Side-chain edits in a minibinder against a Streptosporangiales methyltransferase domain-containing protein

The target was a methyltransferase domain-containing protein from Streptosporangiales, possibly a single domain of it.

Target sequence: MHAVGISRQSGTPAVRTAVVWDVLRAVLADRVSATGRARLDIVDAGGGTGGFAVPLAELGHAVTVVDPSPDSLAALERRAAEAGVGVRALQGDAADLGELLPTDGADLVLCHSVLEYVEDPVSALTAMAGLLREGGAISVLAANPLAAALHRSVAGRFDEAQAGLV

Starting minibinder: MSADEFFEEFLRRFGSERPRDLSLEDVEEVEIFGELDPEGFVTATVRLIAEGDDEPVYVESDKKRVSLEEFIELVLSAARLLARRAR

In silico complex, binder last:
């Protein structure tokens, strides 16, 4: 029995998330096959409360989240505990990744909706690439913060209630 | 290759391959995916993700092998595109 996919469970936001997830699952499966390592090393730069990190840890991978917000990291740790998985939480900015983590240590780096908030995105992206092992991958998701926030609010208001649509 | 040249090429293809009712004004997210090869180049794929009629849709580029510098330029160009829409 496989868990139900995240596509179409909660409407529009789940479908866009499912697009990114399908890519990540395929990439990770290919890399497991190519390397023979079932537990890959993943860095989630600016990973917030673990929307990607916790499910990736549930797949068995070693996930490190770097986020400047202690409140977000505390919520991440609670979410991971509730899911029965471990994640490594490090407080820091995406611009400091080269100082926080070893080079050539990651099979996958996630940079989801964080570059809008860094002072020097060129330096941050360079540092993220430096974390990658040979054959490793980086996923960058750039979103309009206002449109993304409104979209999440509206999409969650399906048939039952439309309160707060603005 | 400059980010502007890549986006012009990609947007030209987008106009001919886009799902019905999808326009650049509807793009809400851009995913730029890169896989590092042994020579230090990056195989890049770009996805434009937007709201469609009933469900979100996307358009995906061909894979393109670029330098790390070019990959970073693609990411920055995508961020500028979305920032322009936010205004």
């Amino acid at each position: 029995m496989h868990a139900v996919g995240i596509s179409r469970q909660s409407g529009t936001p789940a479908v866009r998330t499912a697009v990114v997830w399908d890519v990540l699952r395929a990439v990770l499966a290919d890399r497991v096959s190519a390397t023979g390592r079932a537990r890959l090393d993943i860095v989630d730069a600016g990973g917030g409360t673990g929307g990607f990190a916790v499910p990736l840890a549930e797949l068995g991978h070693a996930v490190t989240v770097v986020d400047p917000s202690p409140d977000s990291l505390a919520a991440l740790e609670r979410r991971a505990a509730e899911a029965g998985v471990g994640v490594r939480a490090l407080q820091g900015d995406a611009a400091d990744l080269g100082e926080l983590l070893p080079t050539d240590g990651a099979d996958l780096v996630l940079c989801h909706s964080v570059l809008e908030y860094v002072e020097d995105p060129v330096s941050a992206l360079t540092a993220m690439a430096g974390l990658l092992r040979e054959g490793g991958a980086i996923s960058v998701l750039a979103a309009n913060p206002l449109a993304a926030a409104l979209h999440r609010s509206v999409a969650g208001r399906f048939d039952e209630a439309q309160a707060g649509l603005v | 290759m400059s980010a502007d040249e890549f986006f012009e090429e990609f947007l030209r293809r987008f106009g001919s391959e886009r799902p019905r009712d999808l326009s650049l004004e509807d793009v809400e997210e851009v995913e730029i995916f890169g896989e590092l090869d042994p020579e230090g180049f990056v195989t890049a794929t770009v996805r434009l993700i937007a709201e469609g009629d009933d469900e979100p849709v996307y358009v995906e580029s061909d894979k393109k092998r670029v330098s790390l510098e070019e990959f970073i330029e693609l990411v920055l160009s995508a961020a500028r595109l979305l920032a322009r829409r936010a205004r």

Every structure and effect reported here was predicted by a model, and none was measured.

Round 1. The starting design, the first baseline, received P38M/R47N/F71R. Binder P38, in a loop, had rested against target E134, R47 on strand 2 against V23, and F71 on helix 2 against I138. The variant was far less likely to bind, by the model. No reliable complex emerged, so its contacts could not be read. Placing a charge against the nonpolar target I138 was a plausible cause, though the other edits may have contributed.

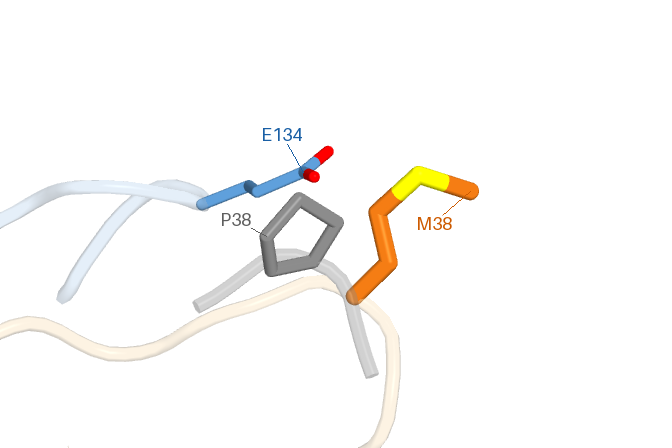
P38M near target E134, with the old side chain in gray, the new one in orange and the target in blue. Dashes in these pictures mark polar contacts in a single prediction; the text goes by what most predictions agree on, which may be fewer bonds.

Round 2. In E28Q/E31D/E55D, two edits fell on strand 1, where E28 had formed a salt bridge with target R16, and E31 had hydrogen-bonded to S139 and touched L141. Loop residue E55 had only grazed target R8. Predicted binding was essentially unchanged, and the baseline stayed. Q28 lay against target R16 and kept the backbone hydrogen bond to N144, while both aspartates made marginal contact. Neither the salt bridge nor the S139 bond appeared essential.

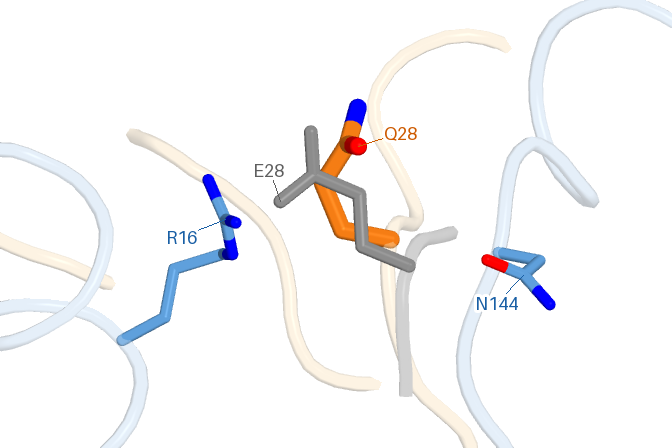
E28Q beside target R16 and N144, with the old binder laid onto the new pose.

Round 3. E31K/F71H/L76I altered the strand residue contacting target S139 and L141, along with two helix 2 residues that had covered I138 and P121, respectively. It underperformed by a wide margin in silico and was discarded. The model again found no dependable arrangement. As in round 1, a more polar residue had replaced F71, which cast suspicion on that edit without isolating it.

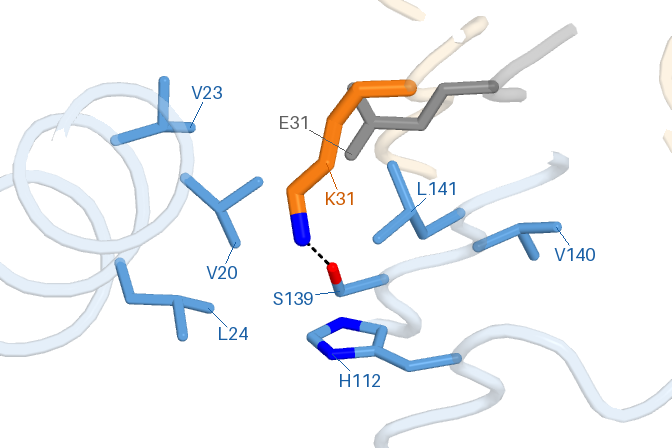
E31K among target V20, V23, S139 and L141.

Round 4. The next edits were E29D/E35M/E55Y. On strand 1, E29 had paired with the charge of target R16 and touched L141 and A143, while E35 had skimmed G135 to A137. E55 had been near target R8. The variant performed about as well as the baseline in silico and did not replace it. D29 kept the salt bridge but lost target L141, M35 stayed peripheral, and Y55 settled against R8. Small losses at binder P56 and L82 may have offset that gain.

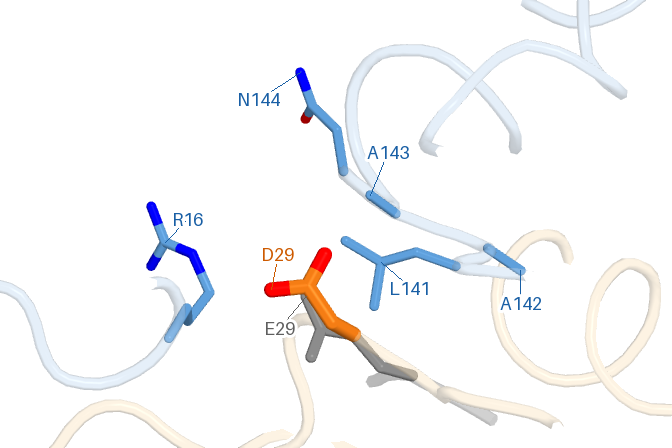
E29D with target R16, L141 and A143.

Round 5. E35H/I49E/V75W changed the peripheral E35, the strand 2 residue I49 beside target R16, and V75, which had nestled against L125 and V140 from helix 2. The combination was predicted to impair binding severely and was dropped. H35 hydrogen-bonded to the backbone of target G135, E49 formed a salt bridge with R16, and W75 reached L115, V140 and A142 but left L125. The binder moved, losing the E28 bond to target N144 and the L76 contact with P121. Tryptophan was probably too bulky for the site.

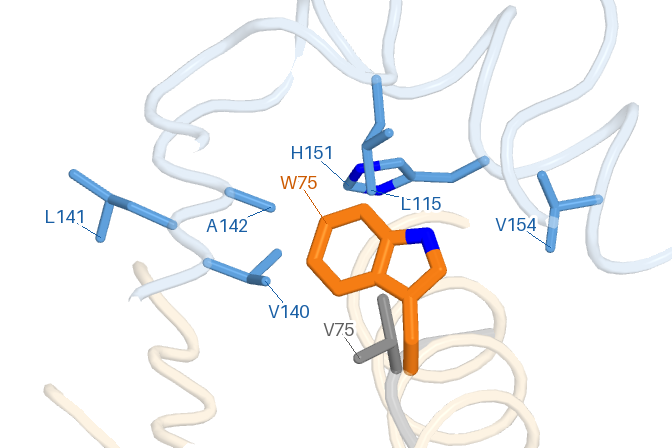
V75W against target L115, V140 and A142, with the old binder superimposed on the new pose.

Round 6. E29A/E31H/A86G removed two acids from strand 1: the salt-bridge partner of target R16 and the hydrogen-bond partner of S139. A86, near the binder's C-terminus, had brushed target N144. This variant outperformed the starting design in silico and became the baseline. A29 touched target R16 and A143, while G86 remained marginal. H31 kept a bond to target S139 and added contact with V20 and V23, and binder I49 gained V19. The histidine ring may have suited a spot that was partly polar and partly hydrophobic, although its effect was not isolated.

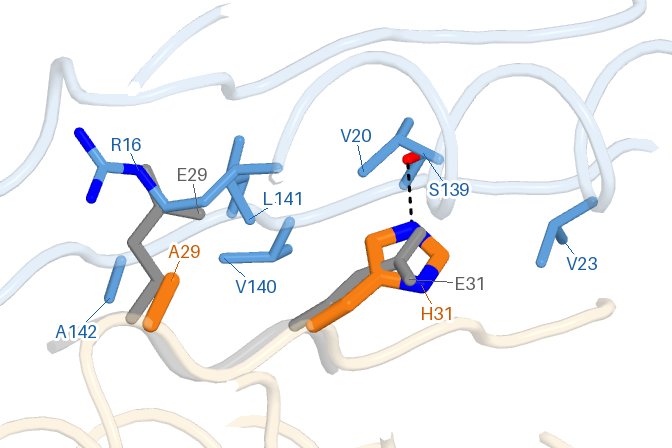
E31H and E29A with target R16, V20, V23 and S139.

Round 7. E25S/V30I/A79V was made on the new baseline. V30 on strand 1 had shared a backbone hydrogen bond with target A142, whereas E25 in a loop and A79 on helix 2 had lacked stable contacts. The edits were predicted to improve binding and were carried forward. I30 retained the bond, S25 still had no steady partner, and V79 now reached target L115. That added hydrophobic contact was the likeliest source of the gain, which came even though binder E28 lost its salt bridge to target R16.

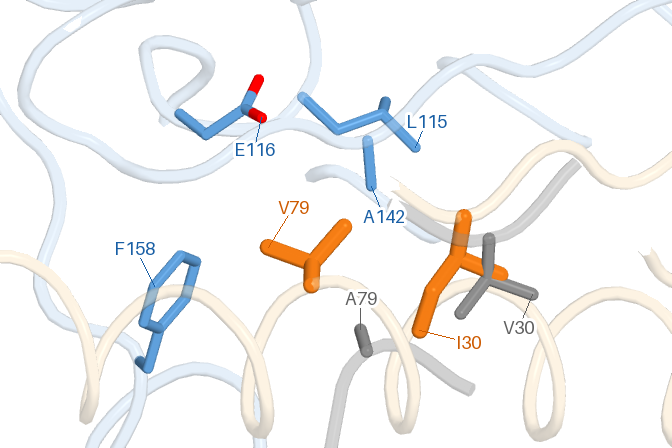
V30I and A79V near target L115 and A142.

Round 8. Before E28S/S77D/L82M, E28 had been bonded through its backbone to target N144. On helix 2, S77 had no consistent partner and L82 lay over target A142 and A143. The variant was about as likely to bind, by the model, so the baseline was retained. The binder resettled, with S28 only loosely engaged and D77 free of lasting contact. M82 covered the same target alanines, suggesting that a flexible side chain of similar size could stand in for leucine.

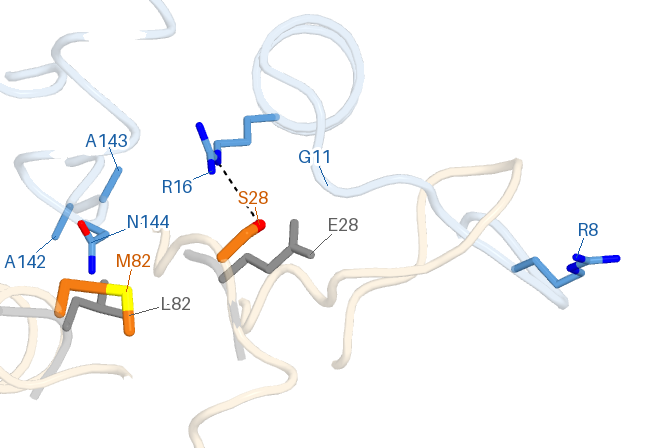
E28S and L82M with target R16, A142, A143 and N144.

Round 9. I30T/F33L/V79S shrank three side chains. I30 had been backbone-bonded to target A142, F33 on strand 1 had spanned V27 and A137 to S139, and V79 had touched L115. The variant underperformed in silico and was set aside. In a displaced pose, T30 kept its bond and met target L146, but L33 retained only V27 and S79 scarcely reached L115. Reduced hydrophobic coverage at binder positions 33 and 79 probably accounted for the decline.

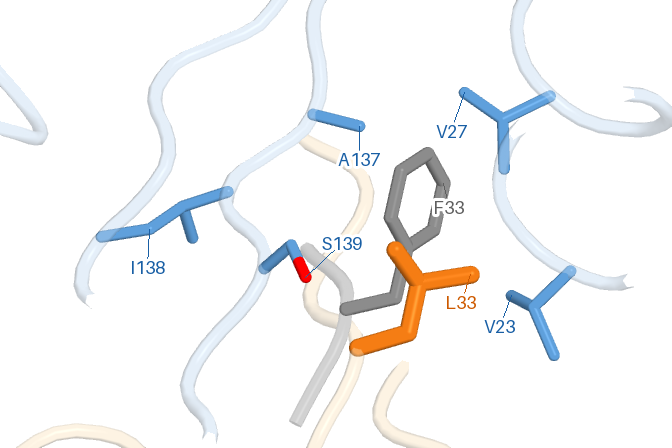
F33L near target V27 and A137 to S139, with the old binder overlaid on the new pose.

Round 10. L36M/R47P/E55D involved L36 on strand 1, which had leaned on target L132 and formed backbone bonds with G135 and G136. R47 had lain against target V23, and E55 had no regular contact. The set was predicted to impair binding and was not kept. M36 preserved the bonds but lost target L132, and P47 gave up V23. Proline lacks a backbone NH and may also have disturbed strand 2. E55D, already part of the neutral round 2, was the least likely cause.

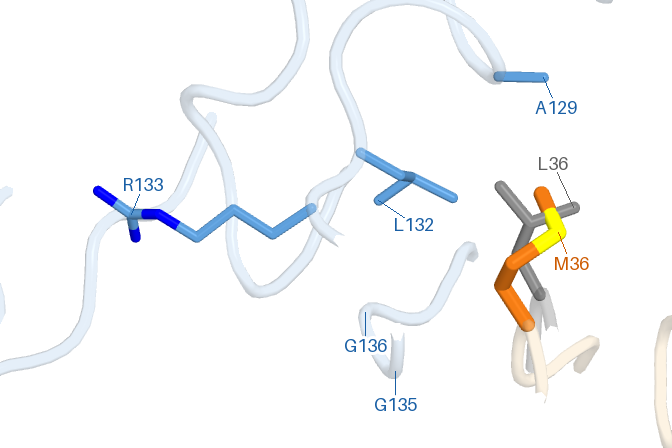
L36M beside target L132, G135 and G136.

Round 11. I72F/L76I/L82F lay entirely on helix 2, where I72 had touched target V122 and L125, L76 had touched P121, and L82 had covered A142 and A143. The variant was less likely to bind, by the model, and the baseline stood. F72 contacted target L125, T126 and A129 while leaving V122, I76 spread across P121, V122 and L125, and F82 added N144. These broader contacts did not explain the result, though rigid rings may have fitted less comfortably.

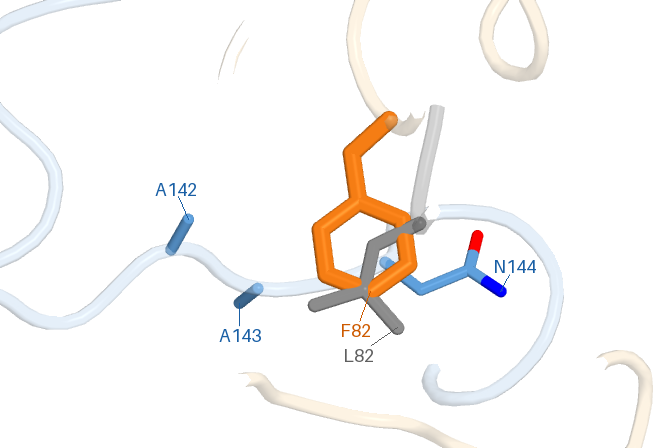
L82F over target A142, A143 and N144.

Round 12. In G34W/P56S/L76Y, the strand 1 glycine had been backbone-bonded to target I138, P56 on strand 3 had rested on V15 and V19, and L76 on P121. The variant underperformed heavily in silico and was rejected. W34 kept the bond and pressed against target A129 and I138, Y76 touched P121 and V122, and S56 lost its close contacts. The binder also changed position, possibly because the two large rings crowded the interface.

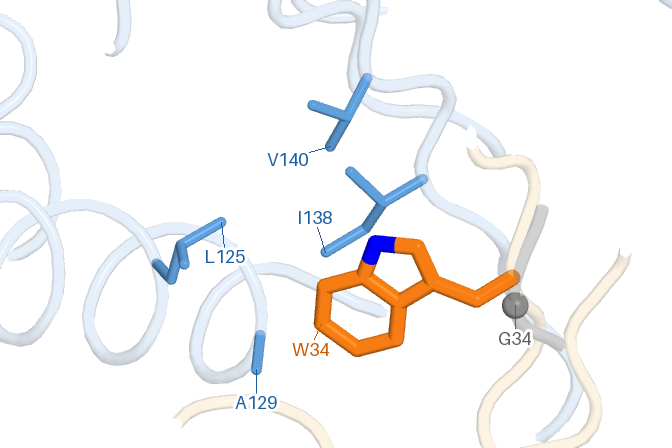
G34W against target A129 and I138.

Round 13. I32V/E55L/F71R altered I32, backbone-bonded to target V140 from strand 1, the unengaged E55, and F71, which had covered I138. It was predicted to impair binding greatly, leaving the baseline in place. V32 held its bond and L55 grazed target M1, while R71 made only glancing contact with L125, A129 and I138. Every variant that had replaced F71 had fared very poorly, suggesting that this hydrophobic patch needed a nonpolar partner.

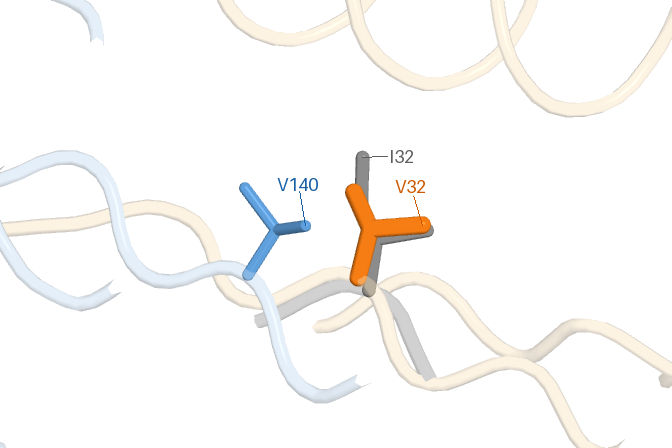
I32V next to target V140.

Round 14. E55V/P56V/R80S changed P56, the partner of target V15 and V19, and two residues without steady target contacts, E55 and R80 on helix 2. The variant underperformed in silico and was not adopted. V56 kept both contacts and added a backbone bond to target S7, V55 brushed I6 and S7, and S80 remained unengaged. The contacts offered no explanation, but losing proline's rigidity or arginine's helix preference may have weakened the binder's own fold.

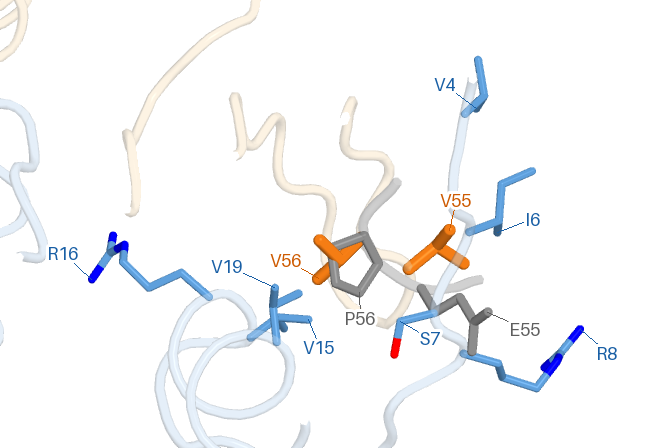
P56V and E55V near target I6, S7, V15 and V19.

Round 15. G34W/V79Y/R80S replaced the glycine bonded to target I138, the valine against L115 and the unengaged R80. The result was less likely to bind, by the model, and was not carried forward. W34 touched target A129, L132 and I138, while Y79 contacted L115 and A142 and hydrogen-bonded to E116. The binder nevertheless moved, and its P38 lost target E134. Both variants containing W34 had been displaced, consistent with limited room there, although R80S had also accompanied an earlier decline.

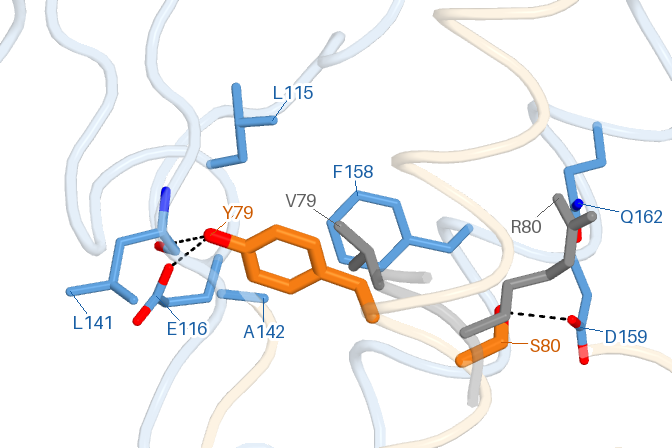
V79Y and R80S with target L115, E116 and A142.

The best design overall came from round 7. It carried E25S/E29A/V30I/E31H/A79V/A86G, had a confidently modelled interface, and far outperformed the starting design in silico.

Final sequence: MSADEFFEEFLRRFGSERPRDLSLSDVEAIHIFGELDPEGFVTATVRLIAEGDDEPVYVESDKKRVSLEEFIELVLSAVRLLARRGR

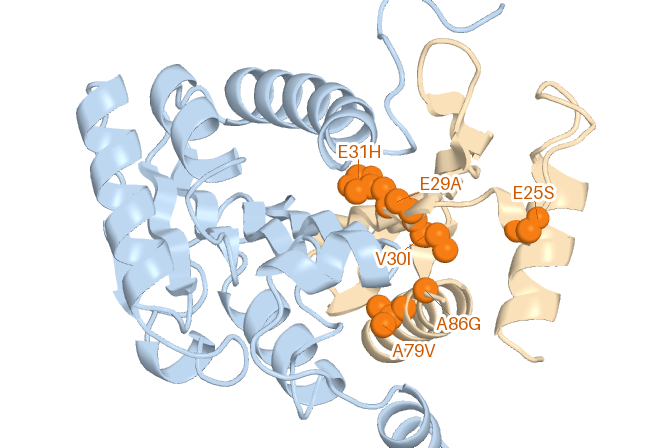
The final complex, with the target in pale blue, the binder in pale orange and side chains that differ from the start as orange spheres.

The predictions favored a binder whose strand 1 paired with the target's backbone, through binder positions 28, 30, 32, 34 and 36 and target N144, A142, V140, I138 and G135/G136, respectively. Along that strand they favored histidine at 31 for target V20, V23 and S139, a broad aromatic ring at 33, glycine at 34 and leucine at 36. On helix 2, they favored phenylalanine at 71 against target I138 and modest aliphatic side chains at 68, 72, 75, 76, 79 and 82. Binder R47, I49, P56 and Y58 completed the interface against target V15, V19 and V23.

Salt bridges to target R16 appeared dispensable, and binder positions 28 and 55 seemed tolerant. The predictions argued against polar residues at 71, proline at 47, shrinking 33 or 79, and large rings at 34, 72, 75, 76, 79 or 82, even where these added contacts. Because edits always came in groups, each single-position preference remained an inference.